# Substitutions in a minibinder against a 2-oxoacid dehydrogenase acyltransferase

The target is a 2-oxoacid dehydrogenase acyltransferase catalytic domain-containing protein from Hyphomicrobiales.

Target sequence: MSRSFTEVPLTPLRKAIAARMTYANQTIPHFRLVANIEVDALLRWRAAINEANPVAKISVNDCFIKAVAVSLIDTPALNAQMTETAIHRFHSADISVVIAVEGGLATPVVRGADVKSVVSISAEVRDFAERAGRNALKMSEISGGSFSISNLGGYGVEQFDAIINPPQCAILAIGSASPRVVADRSGKTQIATMLTCTLSVDHRAVDGVEASKFLQSLRGAVSDPDRLR

Starting binder, 90 residues: SEAEDNAMVFKVLEDMAQIIWEGDMESFDLEKYGLTEKQLEKLYANLKSQIKAFEALGIKDFEYQKILQFLFYNLYQIKEQIEEIRRARQ

Co-folded model of the target and the binder:
């Protein structure tokens, strides 16, 4: 025992947290698909809305919440929870999102994101962030989502794999947007603003074709953002 | 009386741990325990200390953050119950 150390006991809460995290990671057969997505059209669309309505203050994350929501309607298999006896596929896109607050993160659920405008989603997210900062979120506001978004773009992470949020069947990891050299259809190089999405799915509930269709729908929504309204 | 208060606080923390393990955090109801002001104060101090330790780990995982919010929510509920008891004595 030549090194000194401080012992930090494993309390019941700490043990339960560790066990829950281990269980989720070990028992769900994660299958992952990666997509590099051009966001220039989305960024221009967001900027136009914010210019026309300065109080809206729509973020890129708000746009992705809506883009994911419409993509979940296109691919219902991804909008699902896994139980012991059944897969529950939901008809509303209730999206669990990570937002930064003072002292940490909050994980509220934007319910019915598929039928809300991006402006409405943005206002709701700002309200969640404000109330989370003063510990005023209710448990009902952070429970029950059908899909999750984790965005580490603000931390400069290019790409990461997210762990599924049980009992949900999928989670989208969004990396940072940056200029990248890409080739167009004619082979000509250009600079485009790109980000990397990694979709993690519970392969017991979602097959590769279904997951691929979700990413195709997401790319389409981001590329033609007038569809997001 | 001190030993009884400590045993009750430990029981609440163990029940919270069980709820976290089961993933049914919305079902937890602090009010069902009928805690005294002294028991609530002990629980608050203990839980607050543990939450600070968990935050210091800097883990960004979604499930971890969801558990932290459950703990923060209940910490806030304890504070509200203490204030309610104090107001009722006035």
């Amino acid at each position: 025992m030549s090194r000194s150390f401080t012992e930090v006991p494993l309390t019941p809460l700490r043990k339960a947290i560790a066990a829950r995290m281990t269980y989720a990671n070990q028992t769900i057969p994660h299958f992952r698909l990666v997509a590099n997505i051009e966001v220039d059209a989305l960024l221009r669309w967001r900027a136009a809305i914010n210019e026309a309505n300065p109080v809206a203050k729509i973020s890129v994350n708000d746009c992705f919440i809506k883009a994911v929501a419409v993509s979940l309607i296109d691919t219902p298999a991804l909008n699902a929870q896994m139980t012991e006896t059944a897969i529950h596929r939901f008809h509303s896109a209730d999206i669990s999102v990570v937002i930064a607050v003072e002292g940490g993160l909050a994980t509220p659920v934007v319910r019915g994101a598929d039928v809300k405008s991006v402006v409405s989603i943005s206002a709701e997210v700002r309200d969640f962030a404000e109330r989370a900062g003063r510990n005023a979120l209710k448990m009902s506001e952070i429970s029950g989502g059908s899909f999750s978004i984790s965005n580490l773009g603000g931390y400069g992470v290019e790409q990461f794999d997210a762990i599924i949020n049980p009992p949900q069947c999928a989670i989208l990891a969004i990396g940072s947007a940056s200029p990248r050299v890409v080739a167009d259809r004619s082979g000509k190089t250009q600079i485009a603003t790109m980000l990397t999405c990694t979709l993690s799915v519970d392969h017991r509930a979602v097959d590769g074709v279904e997951a691929s269709k979700f990413l195709q729908s997401l790319r389409g929504a981001v590329s033609d953002p007038d569809r997001l309204r | 009386s001190e030993a009884e208060d400590n045993a009750m606080v430990f029981k609440v923390l163990e029940d919270m741990a069980q709820i976290i393990w089961e993933g049914d955090m919305e079902s937890f109801d602090l009010e069902k325990y009928g805690l005294t002001e002294k028991q609530l104060e002990k629980l608050y101090a203990n839980l607050k200390s543990q939450i600070k330790a968990f935050e210091a780990l800097g883990i960004k995982d979604f499930e971890y953050q969801k558990i932290l919010q459950f703990l923060f929510y209940n910490l806030y509920q304890i504070k509200e119950q203490i204030e309610e008891i104090r107001r009722a004595r006035q």

One side of the site is a target helix carrying nonpolar P12, L13, I17 and M21 alongside positively charged R14 and R20. All three binder helices touch it. The binder's third helix also reaches target loops around L105, T107 and N165, and a further patch from N135 to S143.

All structures and binding effects described here come from computation and would need confirming by experiment.

## 1. F to S at position 54

With F to S at position 54, predicted affinity falls. In the starting design, this ring on the second helix rests against target L13, R14 and I17. With serine, the binder cannot be placed reliably, so its new contacts are unknown. A small polar side chain probably covers too little of that surface. The starting design is kept.

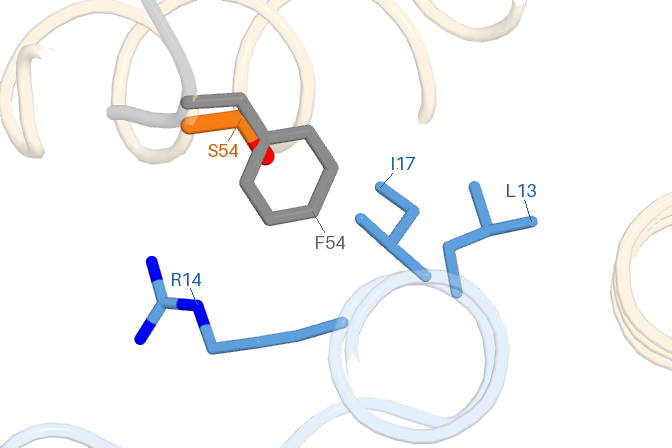
F to S at binder position 54 beside target L13, R14 and I17, with the old side chain gray, the new one orange and the target's residues blue. Throughout, dashed lines are the polar contacts of just the one model drawn; a bond that most other predictions lack is treated as absent in the text.

## 2. M to Y at position 25

Changing M to Y at position 25, in the loop after the first helix, is predicted to boost binding. Methionine only grazes target M139, whereas tyrosine settles against it, although binder Y76 loses contact with target N135. A broad, rigid ring may offer the target's methionine a better surface than a flexible chain does. Y25 is carried forward.

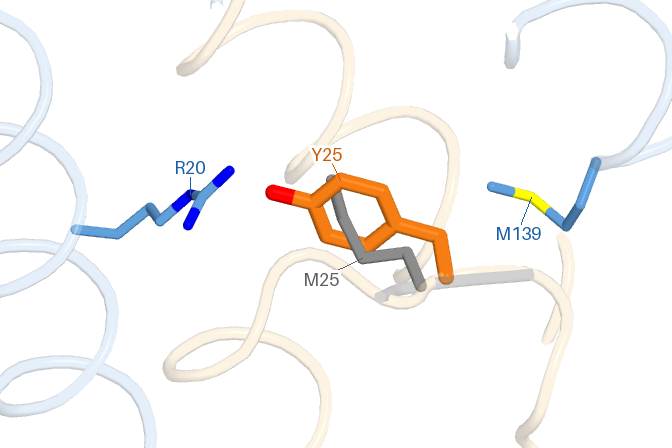
M to Y at binder position 25, shown with target R20 and M139.

## 3. L to I at position 13, A to V at position 17

With L to I at position 13 and A to V at position 17, the variant scores below the best design so far. Both sit in the first helix. Binder position 13 loses its faint contact with target L13, while V17 meets target P12 and L13 just as alanine does.

Contacts shift elsewhere: the third helix gains some, but losses include the one between binder F54 and target L13. Both new side chains branch close to the backbone, which could strain the helix or alter its seating. Neither is kept.

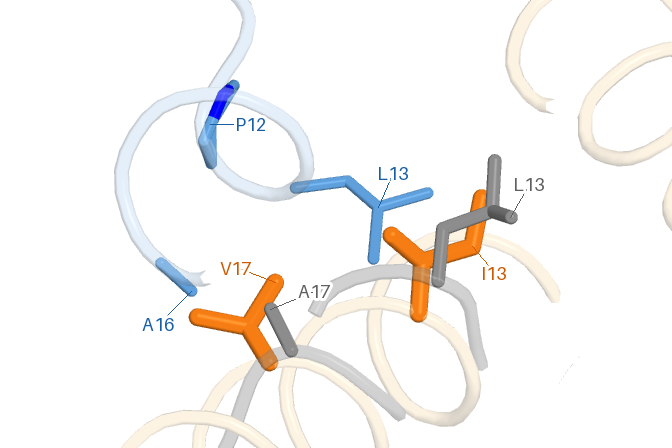
L to I at binder position 13 and A to V at position 17, with target P12, L13 and A16.

## 4. Y to F at positions 25 and 64

Y to F at both positions 25 and 64 leaves predicted binding essentially unchanged. Each substitution removes a hydroxyl and retains the ring. On the third helix, F64 still lies against target I17 and M21, while F25 only brushes target M139 and S143. Binder W21 gains contacts with target R20 and Y23, and binder K60 loses one with target L105.

Neither hydroxyl appears essential, though opposing effects could cancel. Both tyrosines stay.

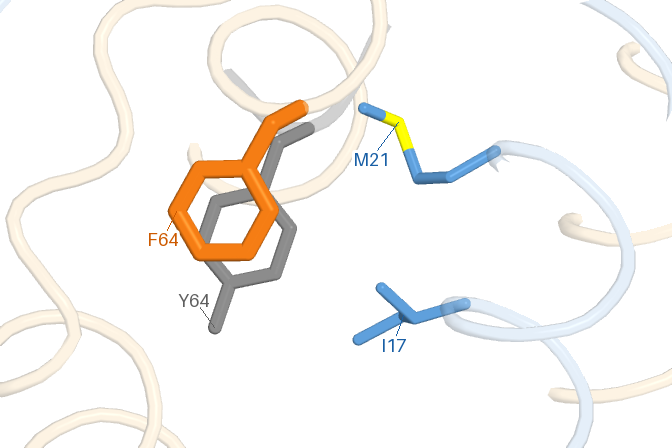
Y to F at binder position 64, beside target I17 and M21.

## 5. F to L at position 54

On changing F to L at position 54, the modelled interaction gets weaker. Leucine still reaches target I17 but gives up target L13 and R14. Since it too is hydrophobic, the likely shortcoming is size and shape: the phenyl ring spans more of the target helix. F54 remains.

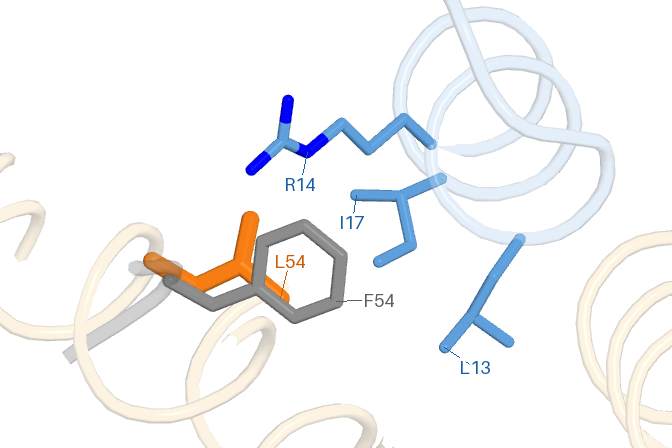
F to L at binder position 54, shown with target L13, R14 and I17.

## 6. G to D at position 23, Y to T at position 25

When G to D at position 23 is combined with Y to T at position 25, predicted affinity falls sharply. Beforehand, binder G23 lies just within reach of target R20 and binder Y25 covers target M139. Afterwards there is no dependable model of the complex.

Losing glycine may restrict the loop's shape, and threonine offers much less surface than a ring, but the pair does not separate these effects. Both are dropped.

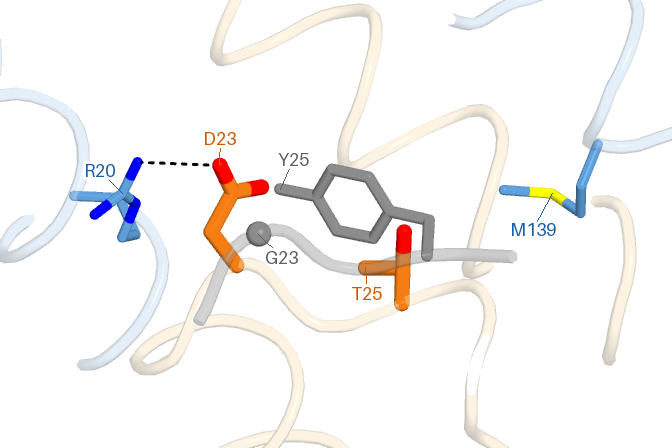
G to D at binder position 23 and Y to T at position 25, with target R20 and M139.

## 7. F to Y at position 54, I to E at position 67

Together, F to Y at position 54 and I to E at position 67 are predicted to diminish binding greatly. The original residues both touch target I17, and binder I67, on the third helix, also lies along target R20.

The variant's placement is too uncertain to read contacts from. Bringing a hydroxyl and a charge onto a largely nonpolar patch is plausibly costly, because both must shed water. Their separate shares are unknown, and neither is retained.

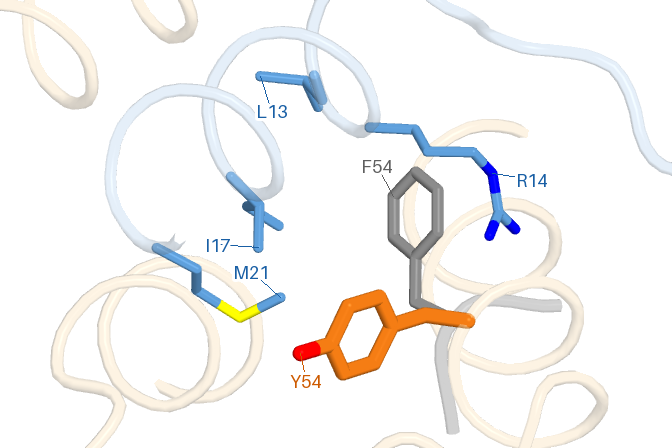
F to Y at binder position 54, shown with target L13, R14, I17 and M21.

## 8. E to Q at position 26, L to K at position 71

The variant carrying E to Q at position 26 and L to K at position 71 scores far below the best design so far. Binder loop residue E26 normally meets target M139, S140 and S143, while L71 on the third helix touches target L13.

No trustworthy binding arrangement emerges. A charged lysine seems poorly suited to a contact between leucines, though removing the charge at position 26 may also matter. The pair is set aside.

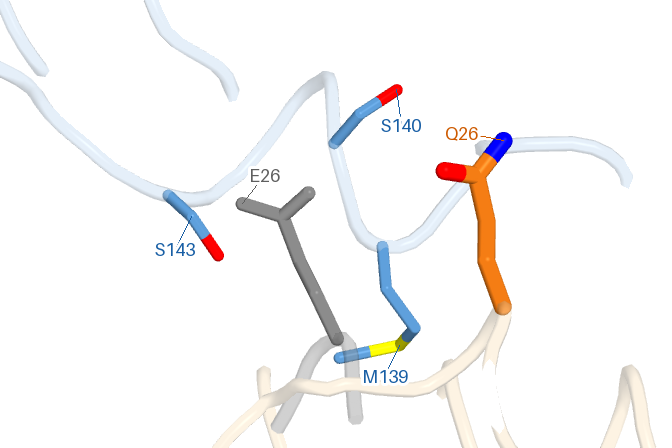
E to Q at binder position 26 near target M139, S140 and S143, with the variant overlaid on the earlier design's pose.

## 9. F to E at position 10, F to R at position 72

With F to E at position 10 and F to R at position 72, predicted binding is improved. On the first helix, E10 gives up the ring's contact with target P12. On the third, where F72 hardly reaches target N135, R72 rests against it and hydrogen-bonds to the backbone of target L105. Binder E55, E63 and Y73 also gain contacts with target G103, A24 and L137, respectively.

Arginine's length and hydrogen-bond donors suit the exposed backbone of a loop. That is a plausible source of the gain, but neither substitution is tested alone. Both are carried forward.

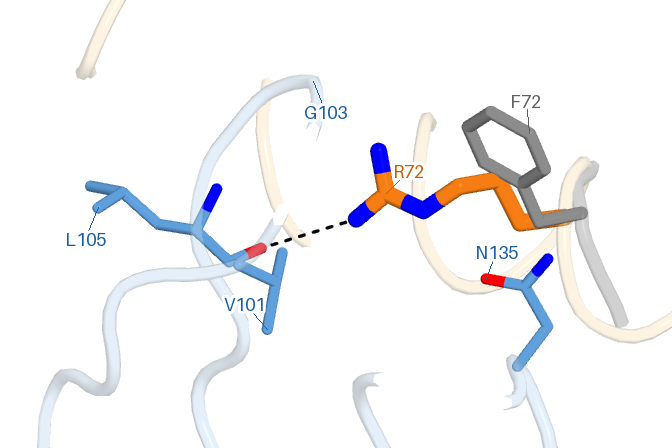
F to R at binder position 72, with target V101, G103, L105 and N135.

## 10. K to L at position 60

Substituting K to L at position 60, in the loop before the third helix, reduces predicted binding. Leucine makes fuller contact with target L105 than lysine does. However, binder Q69 loses its contact with target A106 and its hydrogen bonds to the backbone and side chain of target T107. The local hydrophobic gain seems not to repay that disruption, and K60 stays.

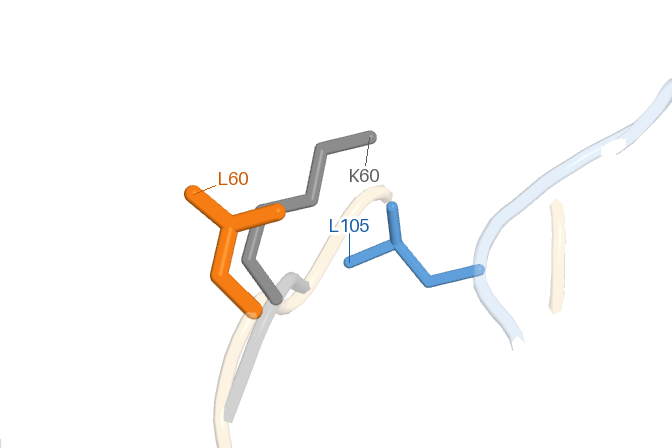
K to L at binder position 60, beside target L105.

## 11. D to Y at position 61, F to H at position 62

With D to Y at position 61 and F to H at position 62, where the third helix begins, the modelled interaction gets much weaker. Y61 keeps the contact with target M21, adds target I163 and hydrogen-bonds to the backbone of target I164. H62 occupies much the same pocket as phenylalanine, forming hydrogen bonds to target S96 and N165 but losing target I171. Binder E63 also loses packing against target R20 and A24.

The contacts alone do not explain so large a drop. Burying polar histidine beside target V98 may cost more than its hydrogen bonds return. Neither substitution is kept.

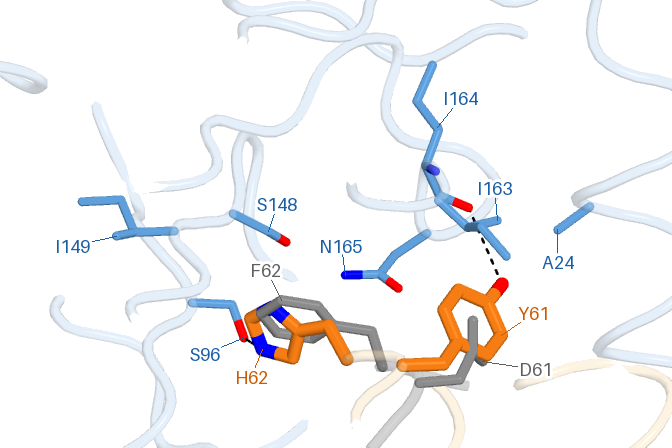
D to Y at binder position 61 and F to H at position 62, among target residues including S96, S148, I163, I164 and N165.

## 12. W to T at position 21, L to E at position 57

When W to T at position 21 accompanies L to E at position 57, predicted affinity rises. On the first helix, tryptophan's contact with target A19 gives way to threonine's light touch on target A16 and R20. On the second, L57 has no consistent partner, whereas E57 forms a salt bridge with target R14.

Turning an idle hydrophobic residue into a complementary charge is a likely benefit, although shedding the bulky tryptophan could contribute. Both join the best design so far.

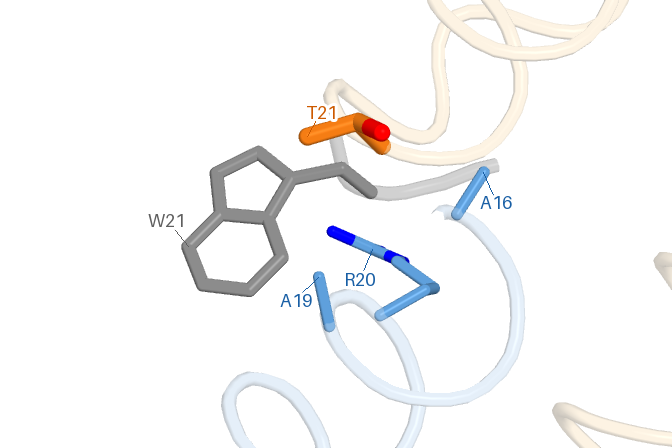
W to T at binder position 21, shown with target A16, A19 and R20.

## 13. A to I at position 17, G to D at position 23

Pairing A to I at position 17 with G to D at position 23 is predicted to diminish binding. The new isoleucine touches target A16 as well as P12 and L13, and binder D23 forms a salt bridge with target R20. Meanwhile, binder E14 loses target P12, and binder I20 loses target A16 and I17.

As in variant 3, a larger residue at position 17 accompanies losses elsewhere, suggesting that alanine lets the helix sit closer. Both cases include a second substitution, so this remains tentative. Binder A17 and G23 stay.

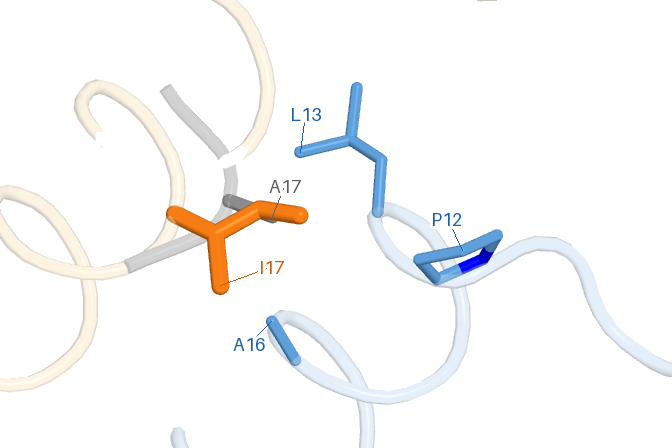
A to I at binder position 17, beside target P12, L13 and A16.

## 14. F to L at position 54, Y to F at position 64

With F to L at position 54 and Y to F at position 64, predicted binding is reduced. L54 again reaches only target I17, while F64 preserves the contacts with target I17 and M21. Binder K66 loses its hydrogen bond to the backbone of target P166. Given variants 4 and 5, leucine is the likelier cause. Neither is adopted.

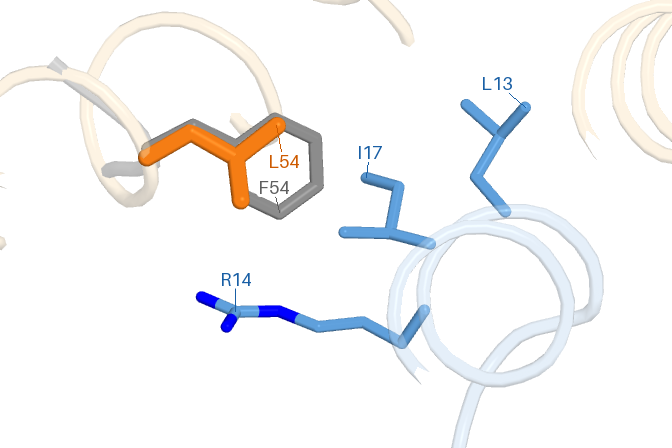
F to L at binder position 54 in this variant, with target L13, R14 and I17.

## 15. F to L at position 54, E to M at position 57

This variant, F to L at position 54 plus E to M at position 57, scores below the best design so far. Leucine lets go of target L13 and R14, and methionine replaces the salt bridge to that same arginine with a glancing contact. Because leucine alone already lowers predicted affinity, the value of the salt bridge cannot be isolated. F54 and E57 remain.

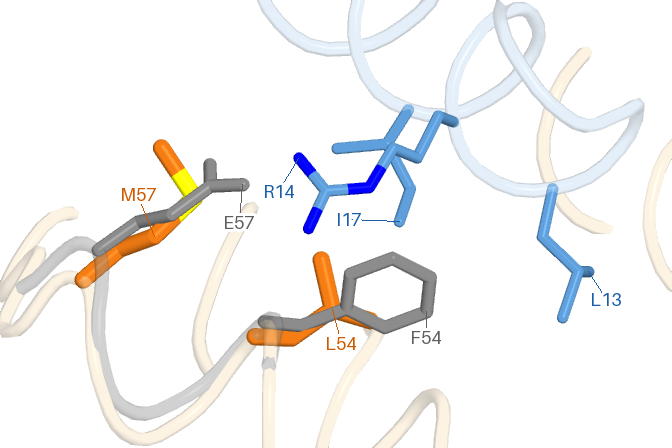
F to L at binder position 54 and E to M at position 57, shown with target L13, R14 and I17.

## 16. I to Q at position 67

On changing I to Q at position 67, predicted affinity falls steeply. Glutamine meets the same target residues, I17 and R20, although binder I20 loses target R20 and binder E63 loses target M21.

Chemistry probably matters more here than the list of neighbours, since an amide pressed against nonpolar surface loses water without good replacement partners. This also fits the glutamate in variant 7. I67 is retained.

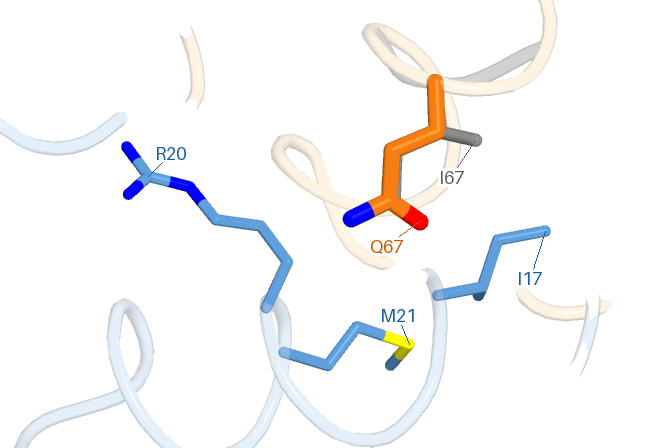
I to Q at binder position 67, beside target I17, R20 and M21.

## The resulting design

Variant 12 is the best overall, with predicted binding far stronger than the starting design's. It carries F to E at position 10, W to T at position 21, M to Y at position 25, L to E at position 57 and F to R at position 72.

Final sequence: SEAEDNAMVEKVLEDMAQIITEGDYESFDLEKYGLTEKQLEKLYANLKSQIKAFEAEGIKDFEYQKILQFLRYNLYQIKEQIEEIRRARQ

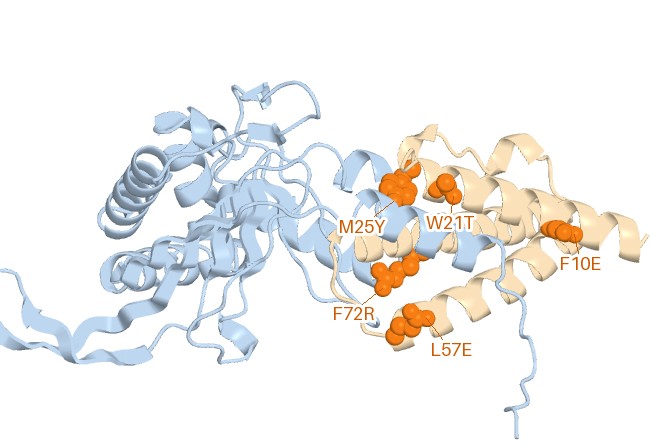
The whole final complex, with the target pale blue, the binder pale orange and the side chains that differ from the start as orange spheres.

## What this target wants from a binder

The predictions favor hydrophobic cover for target L13 and I17. The clearest evidence is for phenylalanine at binder position 54 and nonpolar isoleucine at 67. Paired substitutions also support leucine at 71, a small residue at 17, an aromatic ring at 64 and phenylalanine at 62, in the pocket by target V98 and I171.

Around this core, they favor an aromatic residue at binder position 25 against target M139. Binder E57 opposite target R14 and binder R72 near the backbone of target G103 to L105 also look useful, though each arrives with another substitution. The modelled hydrogen bonds from binder Q69 to target T107, and from binder K66 to target N165 and P166, appear worth preserving.

The predictions argue against shrinking position 54, putting polar or charged groups into the hydrophobic contacts, and adding a local contact at the expense of established ones nearby.